Antibody Fv design against a SecDF P1 head subdomain

Target, a SecDF P1 head subdomain domain-containing protein from Rhodoplanes: MRLVVLLAAGTSAAVAEPIWLEVSQAIYGTDQRSGQAVVNFILTTAGREVFARFTAENVGRRIDIRVDGRTMLRPVVREAVNGGVGQIPVATVDEGRVLARRLGAEGARLEVEAAE

Starting Fv: VH: EVQLQESGPSLVKPSQTLSLTCSVTGDSVSRGSWSWIRKFPGNKLEYMGYILSDGRTSYHPSLKSRISITRDTSKNQYYLQLNSVTTEDTATYYCASPSGDVWGAGTTVTVSS VL: DIVLTQSPATLSVTPGDSVSLSCRASQSVDRNLHWYQQKSHESPRLLIKYASTRLSGIPSRFSGSGSGTDFTLSINSVETEDFGMYFCQQDYEQPLTFGGGTKLEIK

Here is the predicted structure of the unmutated complex.
């Protein structure tokens, strides 16, 4: 009777498809505050709009961020991300260099999906 | 449409700090990333650095000790500060979107006694 | 740093000629090579991304090719509005660098 209306919309993880984000640029380095090796990705205008909508719809939820189908991190969305910029921590600057090259390559596959 | 316009002094003395402003219309400096690029006499271009939507920055290694890029989201502006200038910093300075498809008109700065 | 060497430094042509501008990288940049035009008294304009992808609004007489270390910008039937400076730029490796430019001028 009342049981599935709210839950079906929020619980259908098997129906969710990864959402592709178009990358404009990726830059490796170290985070100034922590010293952590990182890659910063900058989305195109189109990617920025897609990511803003995705994060707005998933506030409070854990998401997967994937490169070439491989999960890189699983953050919790604290608020909508309207700026079109994100950061991927990596173990070393050399790993950051490799990842930034991959994300900056033509046809790079940066994807997001609700994790649960 | 996105538009960028540089402003600041045209003449700066050696050892002083060069300060430039980029005014942005048609988009927000709180989104994407925003760059400074300069063109030396003789047409050599140098990518100086950028500021990201969340305030993080990245700088050309040769400038890292003297450069600062900041922003004011309420004015929709971002700024270049270059300390301890020499005559070799004489150039035309451009602000630009990170996609590279929108640049300001440029402002020429001469460093001279 | 990756050095981008553009040649020739100056290319003098008559409108209607077809030309090729060269950019050579000191190490492979894969396809992360982009082309800018800067006309007199104007700011640079991005023409081509990823060696060969023309931006919206760029005339079809402009084309790019190459990968790795050798890249070419071609202009079929140069028009009077095409005269100016042309720069290549790489974002394969930090720091991001530009070539020294080719001046396209009227003969």
């Amino acid at each position: 009777m009342r049981l599935v209306v709210l839950l079906a919309a929020g619980t259908s993880a098997a129906v969710a498809e990864p959402i592709w984000l178009e990358v404009s640029q990726a830059i490796y380095g170290t985070d100034q505050r922590s010293g952590q090796a990182v890659v910063n990705f900058i989305l195109t205008t189109a990617g920025r709009e897609v990511f803003a909508r995705f994060t707005a719809e998933n506030v409070g939820r854990r998401i997967d961020i994937r490169v070439d189908g491989r999960t890189m991190l699983r953050p919790v969305v604290r608020e909508a991300v309207n700026g079109g910029v994100g950061q991927i921590p990596v173990a070393t600057v050399d790993e950051g260099r490799v990842l930034a090259r991959r994300l900056g390559a033509e046809g790079a596959r940066l994807e997001v999906e609700a994790a649960e | 449409e996105v538009q960028l316009q540089e402003s600041g002094p045209s003449l700066v003395k050696p050892s002083q700090t060069l300060s430039l402003t980029c005014s942005v219309t048609g988009d927000s400096v709180s989104r994407g990333s925003w760059s400074w690029i300069r063109k030396f006499p003789g047409n050599k271009l140098e990518y100086m650095g950028y500021i990201l939507s969340d305030g993080r920055t990245s700088y050309h290694p040769s400038l890292k000790s003297r450069i600062s890029i900041t922003r004011d989201t309420s004015k929709n502006q971002y700024y270049l500060q270059l300390n301890s200038v020499t005559t070799e910093d004489t150039a035309t300075y451009y602000c630009a979107s990170p996609s590279g498809d929108v640049w300001g008109a440029g402002t020429t700065v001469t460093v001279s006694s | 740093d990756i050095v981008l060497t553009q040649s020739p430094a100056t290319l003098s042509v008559t409108p209607g000629d077809s030309v090729s501008l060269s950019c050579r990288a000191s190490q492979s940049v894969d396809r992360n090579l982009h082309w800018y035009q800067q006309k007199s008294h104007e700011s640079p304009r991005l023409l081509i991304k990823y060696a060969s992808t023309r931006l919206s609004g760029i005339p079809s007489r402009f084309s790019g090719s190459g990968s790795g270390t050798d890249f070419t910008l071609s202009i079929n039937s140069v028009e009077t509005e095409d005269f100016g400076m042309y720069f290549c730029q790489q974002d394969y490796e930090q720091p991001l660098t530009f070539g020294g430019g080719t001046k396209l001028e009227i003969k």

The site spans a strand running from S24 to D31, nearby strand residues N40, I42, V85 and Q87, and loops around Q32 and G83. Helices flank it, carrying R48 and E49 on the VH side and R97 and R101 on the VL side. Binder residues are marked VH or VL, unmarked residues are the target's, and numbering is sequential along each chain. All complexes here are modelled, so every contact and outcome is a prediction rather than a measurement.

Round 1. VH P98L gives a large predicted gain. The CDR-H3 proline only grazes S24, Q25 and I42, whereas leucine packs against Q25 and I42 and hydrogen-bonds to Q25 through its backbone. A longer hydrophobic side chain and a backbone NH, which proline lacks, probably both help. The pose also shifts, trading some G83 contacts and a salt bridge to E106 for new contacts with R48, R101 and S24. This design becomes the incumbent.

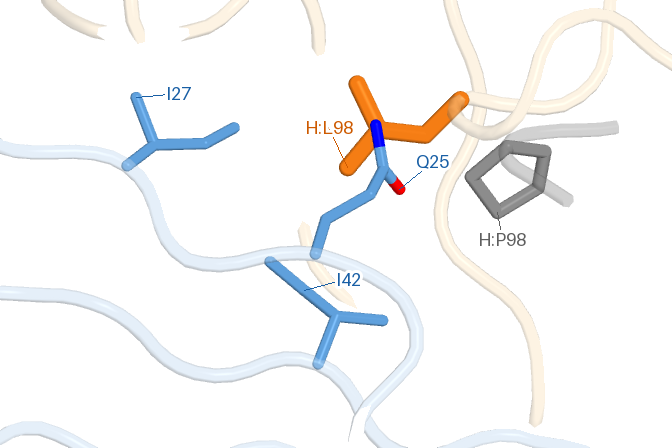
VH P98L beside Q25, I27 and I42, with the old side chain gray, the new one orange and target residues blue. Throughout, dashed lines are the polar contacts of just the one model drawn; the text counts only contacts that most of the models share.

Round 2. VL D91H leaves the modelled interaction about the same. The CDR-L3 aspartate hydrogen-bonds to Q25, while histidine just brushes Q25, A26 and I27. VH L98 also loses its backbone bond to Q25, so neither bond appears essential. The incumbent stands.

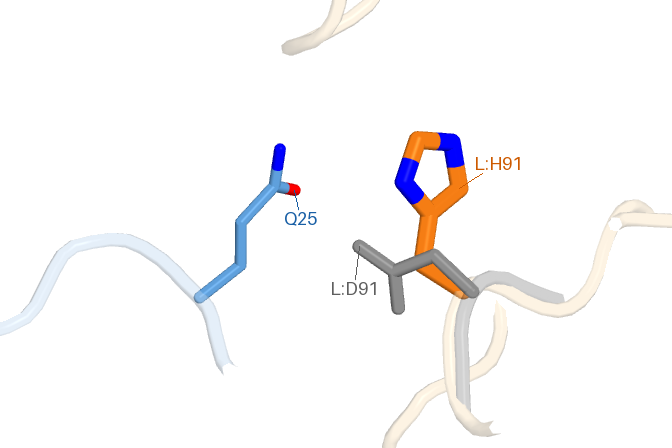
VL D91H beside Q25.

Round 3. With VL Q94I, the modelled interaction gets weaker. This CDR-L3 glutamine pairs backbone to backbone with Y28, packs on G29 and bonds to the T30 backbone. Isoleucine replaces all of that with packing on I27, while VL Y92 loses its own Y28 backbone bond and VL L96 leaves I27. The branched side chain may disturb how the loop lies along the strand. The change is dropped.

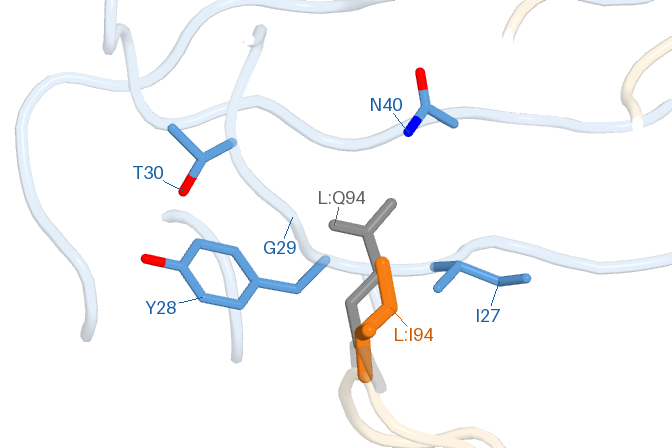
VL Q94I with I27, Y28, G29, T30 and N40.

Round 4. VL Y50T brings a predicted gain. The CDR-L2 tyrosine hydrogen-bonds to the S24 backbone, whereas threonine makes only slight contact with G104, and VH R56 loses a bond to N40. These contacts do not explain the gain, though a smaller residue may fit more easily here. The change enters the incumbent.

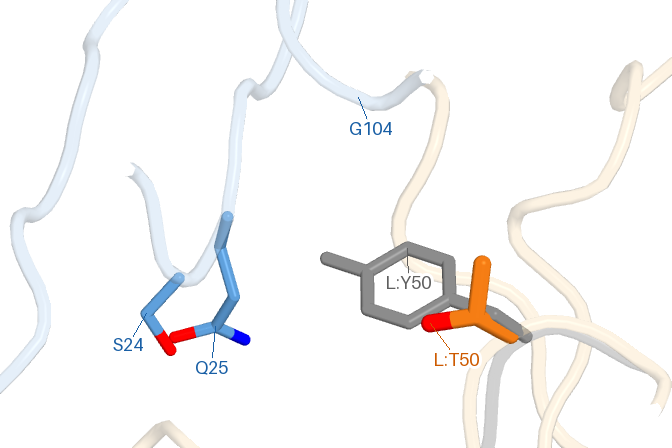
VL Y50T with S24, Q25 and G104.

Round 5. VL D91S produces a predicted loss. Serine keeps the hydrogen bond to Q25, while VH L52 stops packing on I42 and VH R56 regains N40. Since histidine gives up the Q25 bond without cost, that bond cannot account for the results at this position. The lost packing may matter more. Aspartate stays.

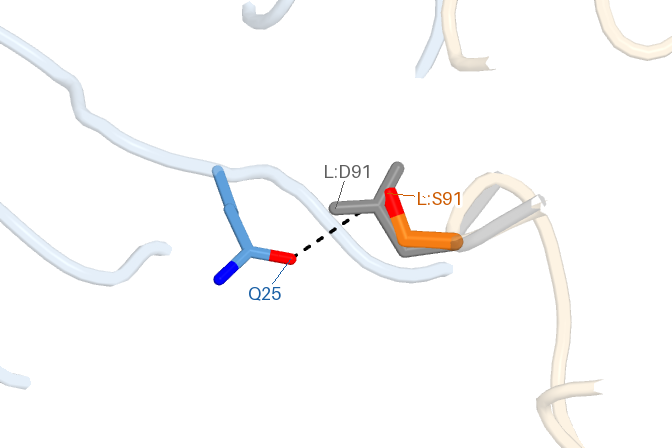
VL D91S beside Q25.

Round 6. VH S30P + VH S33D + VL Y92W makes the modelled interaction much weaker. Both CDR-H1 positions remain marginal, near G83 and V85 respectively. Tryptophan preserves the tyrosine's Y28 backbone pairing and its packing on R97, A100 and R101, but not its bond to the R97 backbone. Elsewhere, the salt bridges from VH D27 to R48 and VH R31 to E49 disappear, as does the VH R31 bond to N82. A disturbed CDR-H1 is a plausible cause, but no single change can be blamed. None is kept.

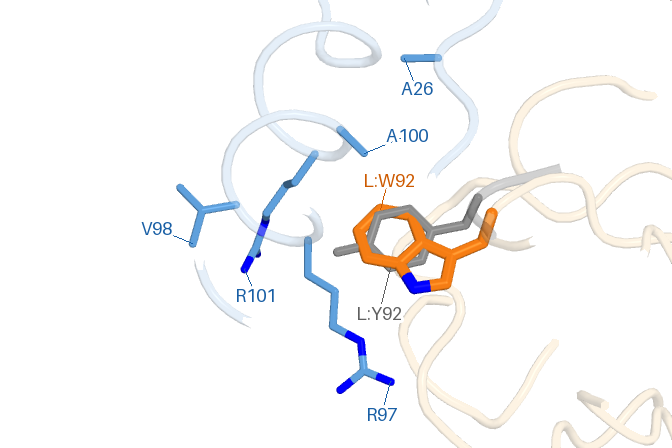
VL Y92W with A26, R97, V98, A100 and R101.

Round 7. VH D54N + VL D30S + VL Y92L yields a predicted gain. The CDR-H2 asparagine, like the aspartate before it, hardly reaches the target. Serine in CDR-L1 still packs on R101 but gives up the salt bridge. Leucine keeps the Y28 backbone pairing and packs on A100 and R101, while losing the R97 contacts. The lost contacts evidently can be spared, but the source of the gain is unclear. All three changes join the incumbent.

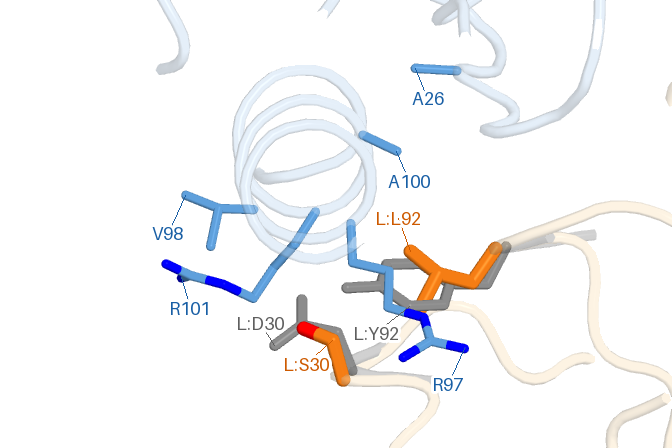
VL Y92L + VL D30S with A26, R97, V98, A100 and R101.

Round 8. VH S58D makes no appreciable predicted difference. The CDR-H2 serine has no consistent target contact, and aspartate merely skims Q32, so the added charge seems to find no useful partner. The incumbent is unchanged.

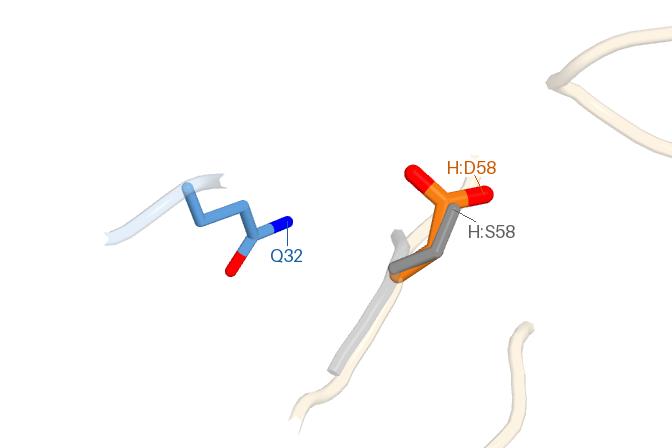
VH S58D near Q32.

Round 9. A large predicted loss follows VH L98D. Aspartate retains the backbone bond to Q25 and the I42 contact, but no longer packs on Q25. A carboxylate against hydrophobic I42 is probably costly to strip of water, which suggests that leucine's side chain matters in its own right. CDR-H1 also loses its salt bridges to R48 and E49, and new contacts at G83 and V85 do not compensate. Leucine stays.

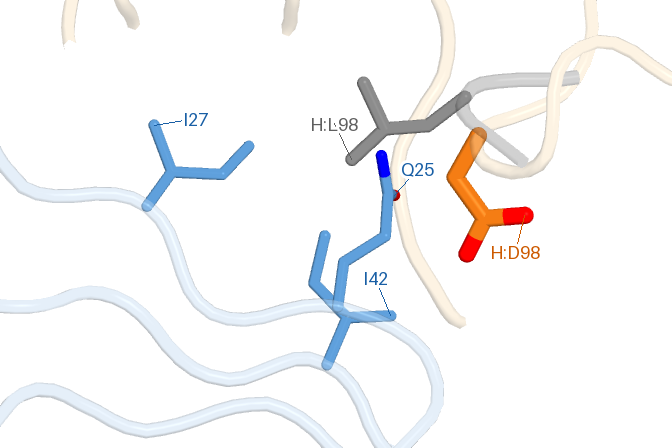
VH L98D with Q25, I27 and I42.

Round 10. VH Y50S weakens the modelled interaction greatly. The CDR-H2 tyrosine touches I27 only lightly, and serine has no lasting contact. VH R31 loses its bond to the N82 backbone, and VL Q94 its bond to the T30 backbone. The direct contact seems too small to explain the loss, so the ring may instead support the surrounding loops. The change is discarded.

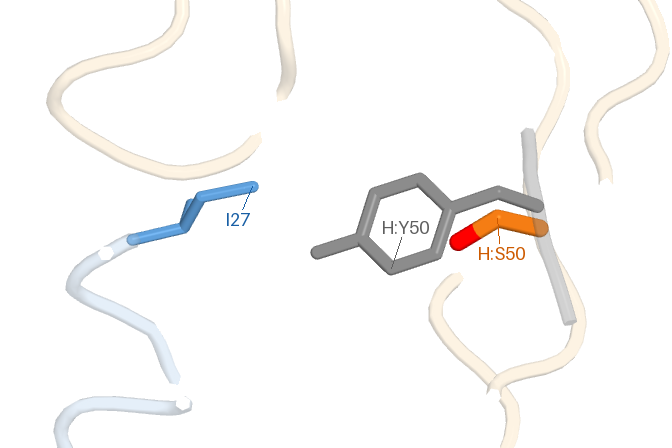
VH Y50S near I27.

Round 11. VH T57K is neutral in the prediction. The CDR-H2 threonine hydrogen-bonds to Q32, while lysine bonds to it through the backbone and packs against it. One way of meeting Q32 seems as good as the other, and threonine remains.

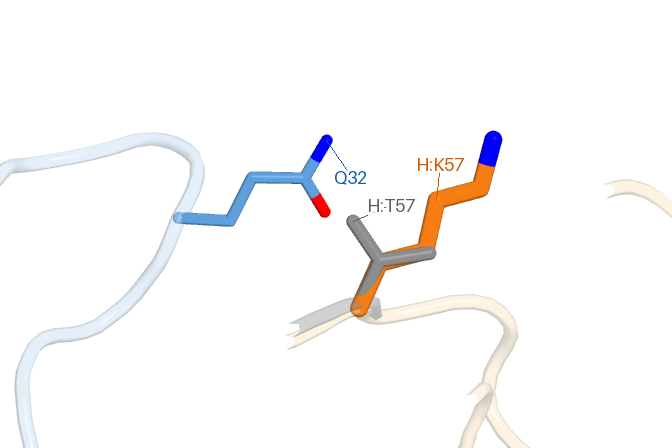
VH T57K beside Q32.

Round 12. VH L98F + VH S99E + VL Q94Y results in a large predicted loss. Phenylalanine extends the packing to I27 but loses the backbone bond to Q25. Glutamate, like serine, is peripheral, though it brings charge near I42. Tyrosine keeps the Y28 pairing and exchanges the G29 and T30 contacts for a bond to Q32. VH R31 loses its R48 packing and its N82 bond. Crowding or misplaced charge in CDR-H3 could be responsible, but the effects cannot be separated. The incumbent stands.

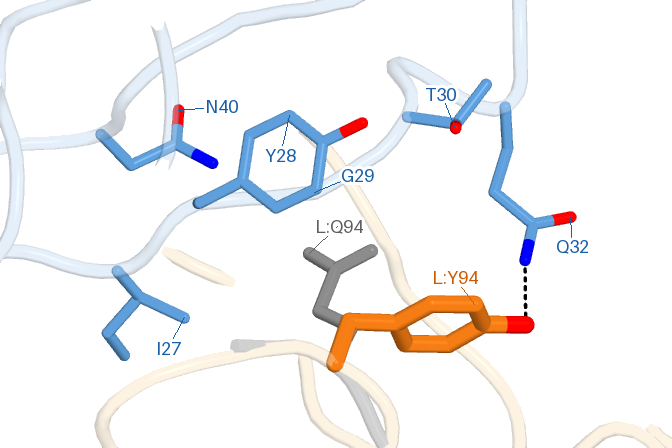
VL Q94Y with I27, Y28, G29, T30, Q32 and N40.

Round 13. After VH T57Q, the modelled interaction holds level. Glutamine loses the hydrogen bond to Q32, while VH R56 gains packing on D31 and VH L98 loses packing on Q25. Together with round 11, this suggests a tolerant position. The change is not adopted.

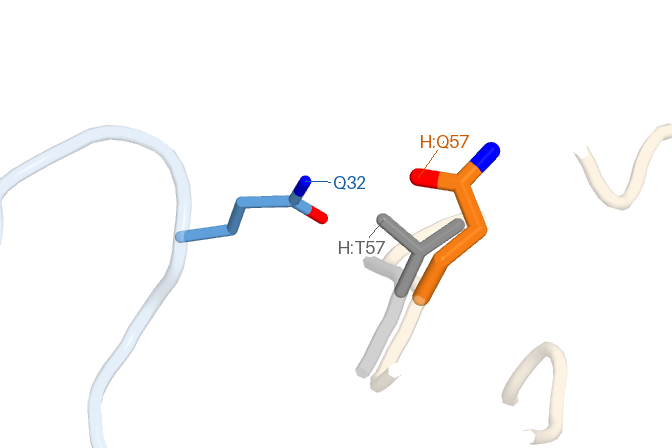
VH T57Q beside Q32.

Round 14. VL Q94S gives neither a predicted gain nor a loss. Serine drops the G29 and T30 contacts but keeps the backbone pairing with Y28. Isoleucine loses that pairing in round 3, so it probably matters more than glutamine's other contacts. Glutamine is retained.

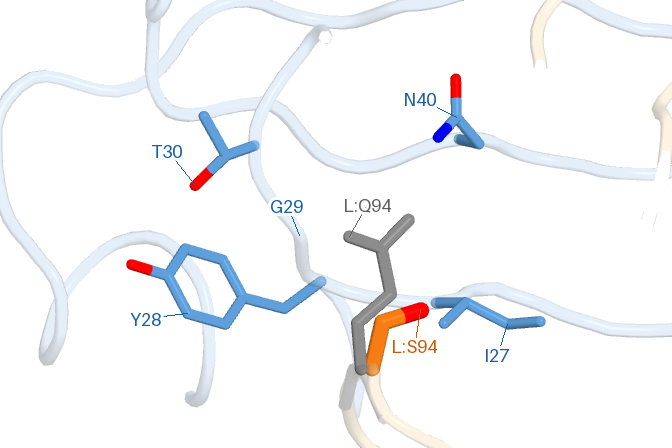
VL Q94S with I27, Y28, G29, T30 and N40.

Round 15. VL T50I leaves predicted binding essentially unchanged. Both residues only graze G104, so the threonine hydroxyl appears unimportant. The incumbent stays.

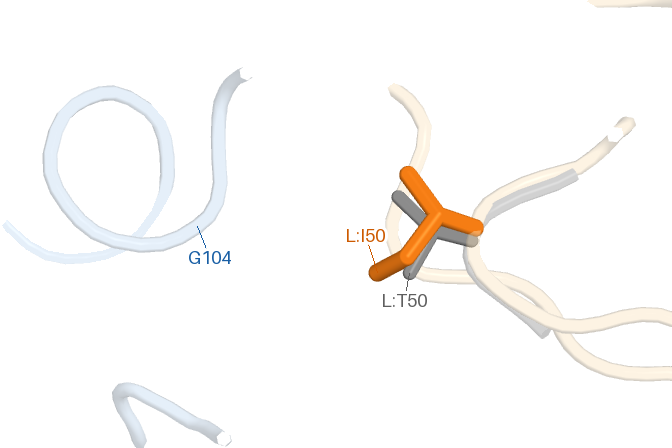
VL T50I near G104.

The best design is the incumbent from round 7, carrying VH D54N + VH P98L + VL D30S + VL Y50T + VL Y92L. It shows a large predicted gain over the start, and its interface is modelled with confidence.

Final Fv: VH: EVQLQESGPSLVKPSQTLSLTCSVTGDSVSRGSWSWIRKFPGNKLEYMGYILSNGRTSYHPSLKSRISITRDTSKNQYYLQLNSVTTEDTATYYCASLSGDVWGAGTTVTVSS VL: DIVLTQSPATLSVTPGDSVSLSCRASQSVSRNLHWYQQKSHESPRLLIKTASTRLSGIPSRFSGSGSGTDFTLSINSVETEDFGMYFCQQDLEQPLTFGGGTKLEIK

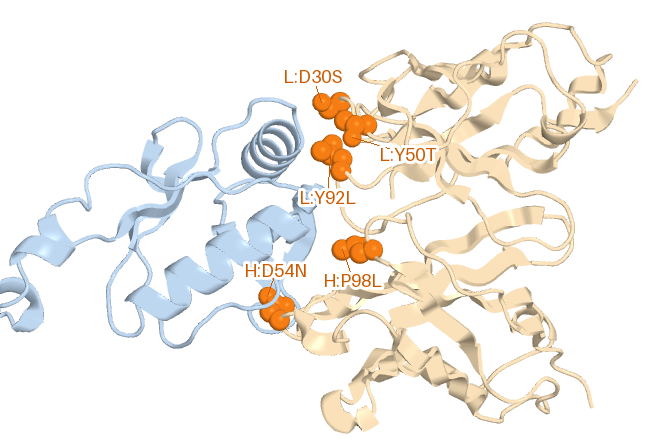
The final complex, with the target pale blue, the binder pale orange and side chains that differ from the start as orange spheres.

For this target, the predictions favor leucine at VH 98, packed against Q25 and I42, over proline or aspartate. They favor a CDR-L3 whose backbone pairs with Y28 at VL 92 and VL 94. Leucine suits VL 92, against A100 and R101, and glutamine or serine suits VL 94, where isoleucine is best avoided. The final model also uses charge at the flanks, with VH D27 meeting R48, VH R31 meeting E49, VH R56 meeting D31 and VL E93 meeting R97. These binder residues are never varied, but every large predicted loss comes with lost VH R31 contacts, so CDR-H1 appears worth leaving undisturbed.

The predictions also favor keeping tyrosine at VH 50 and using a compact residue, threonine or isoleucine, at VL 50. Serine is disfavored at both VH 50 and VL 91, the latter accepting aspartate or histidine. VH 57 and VH 58 tolerate the polar and charged replacements tried, with no predicted benefit.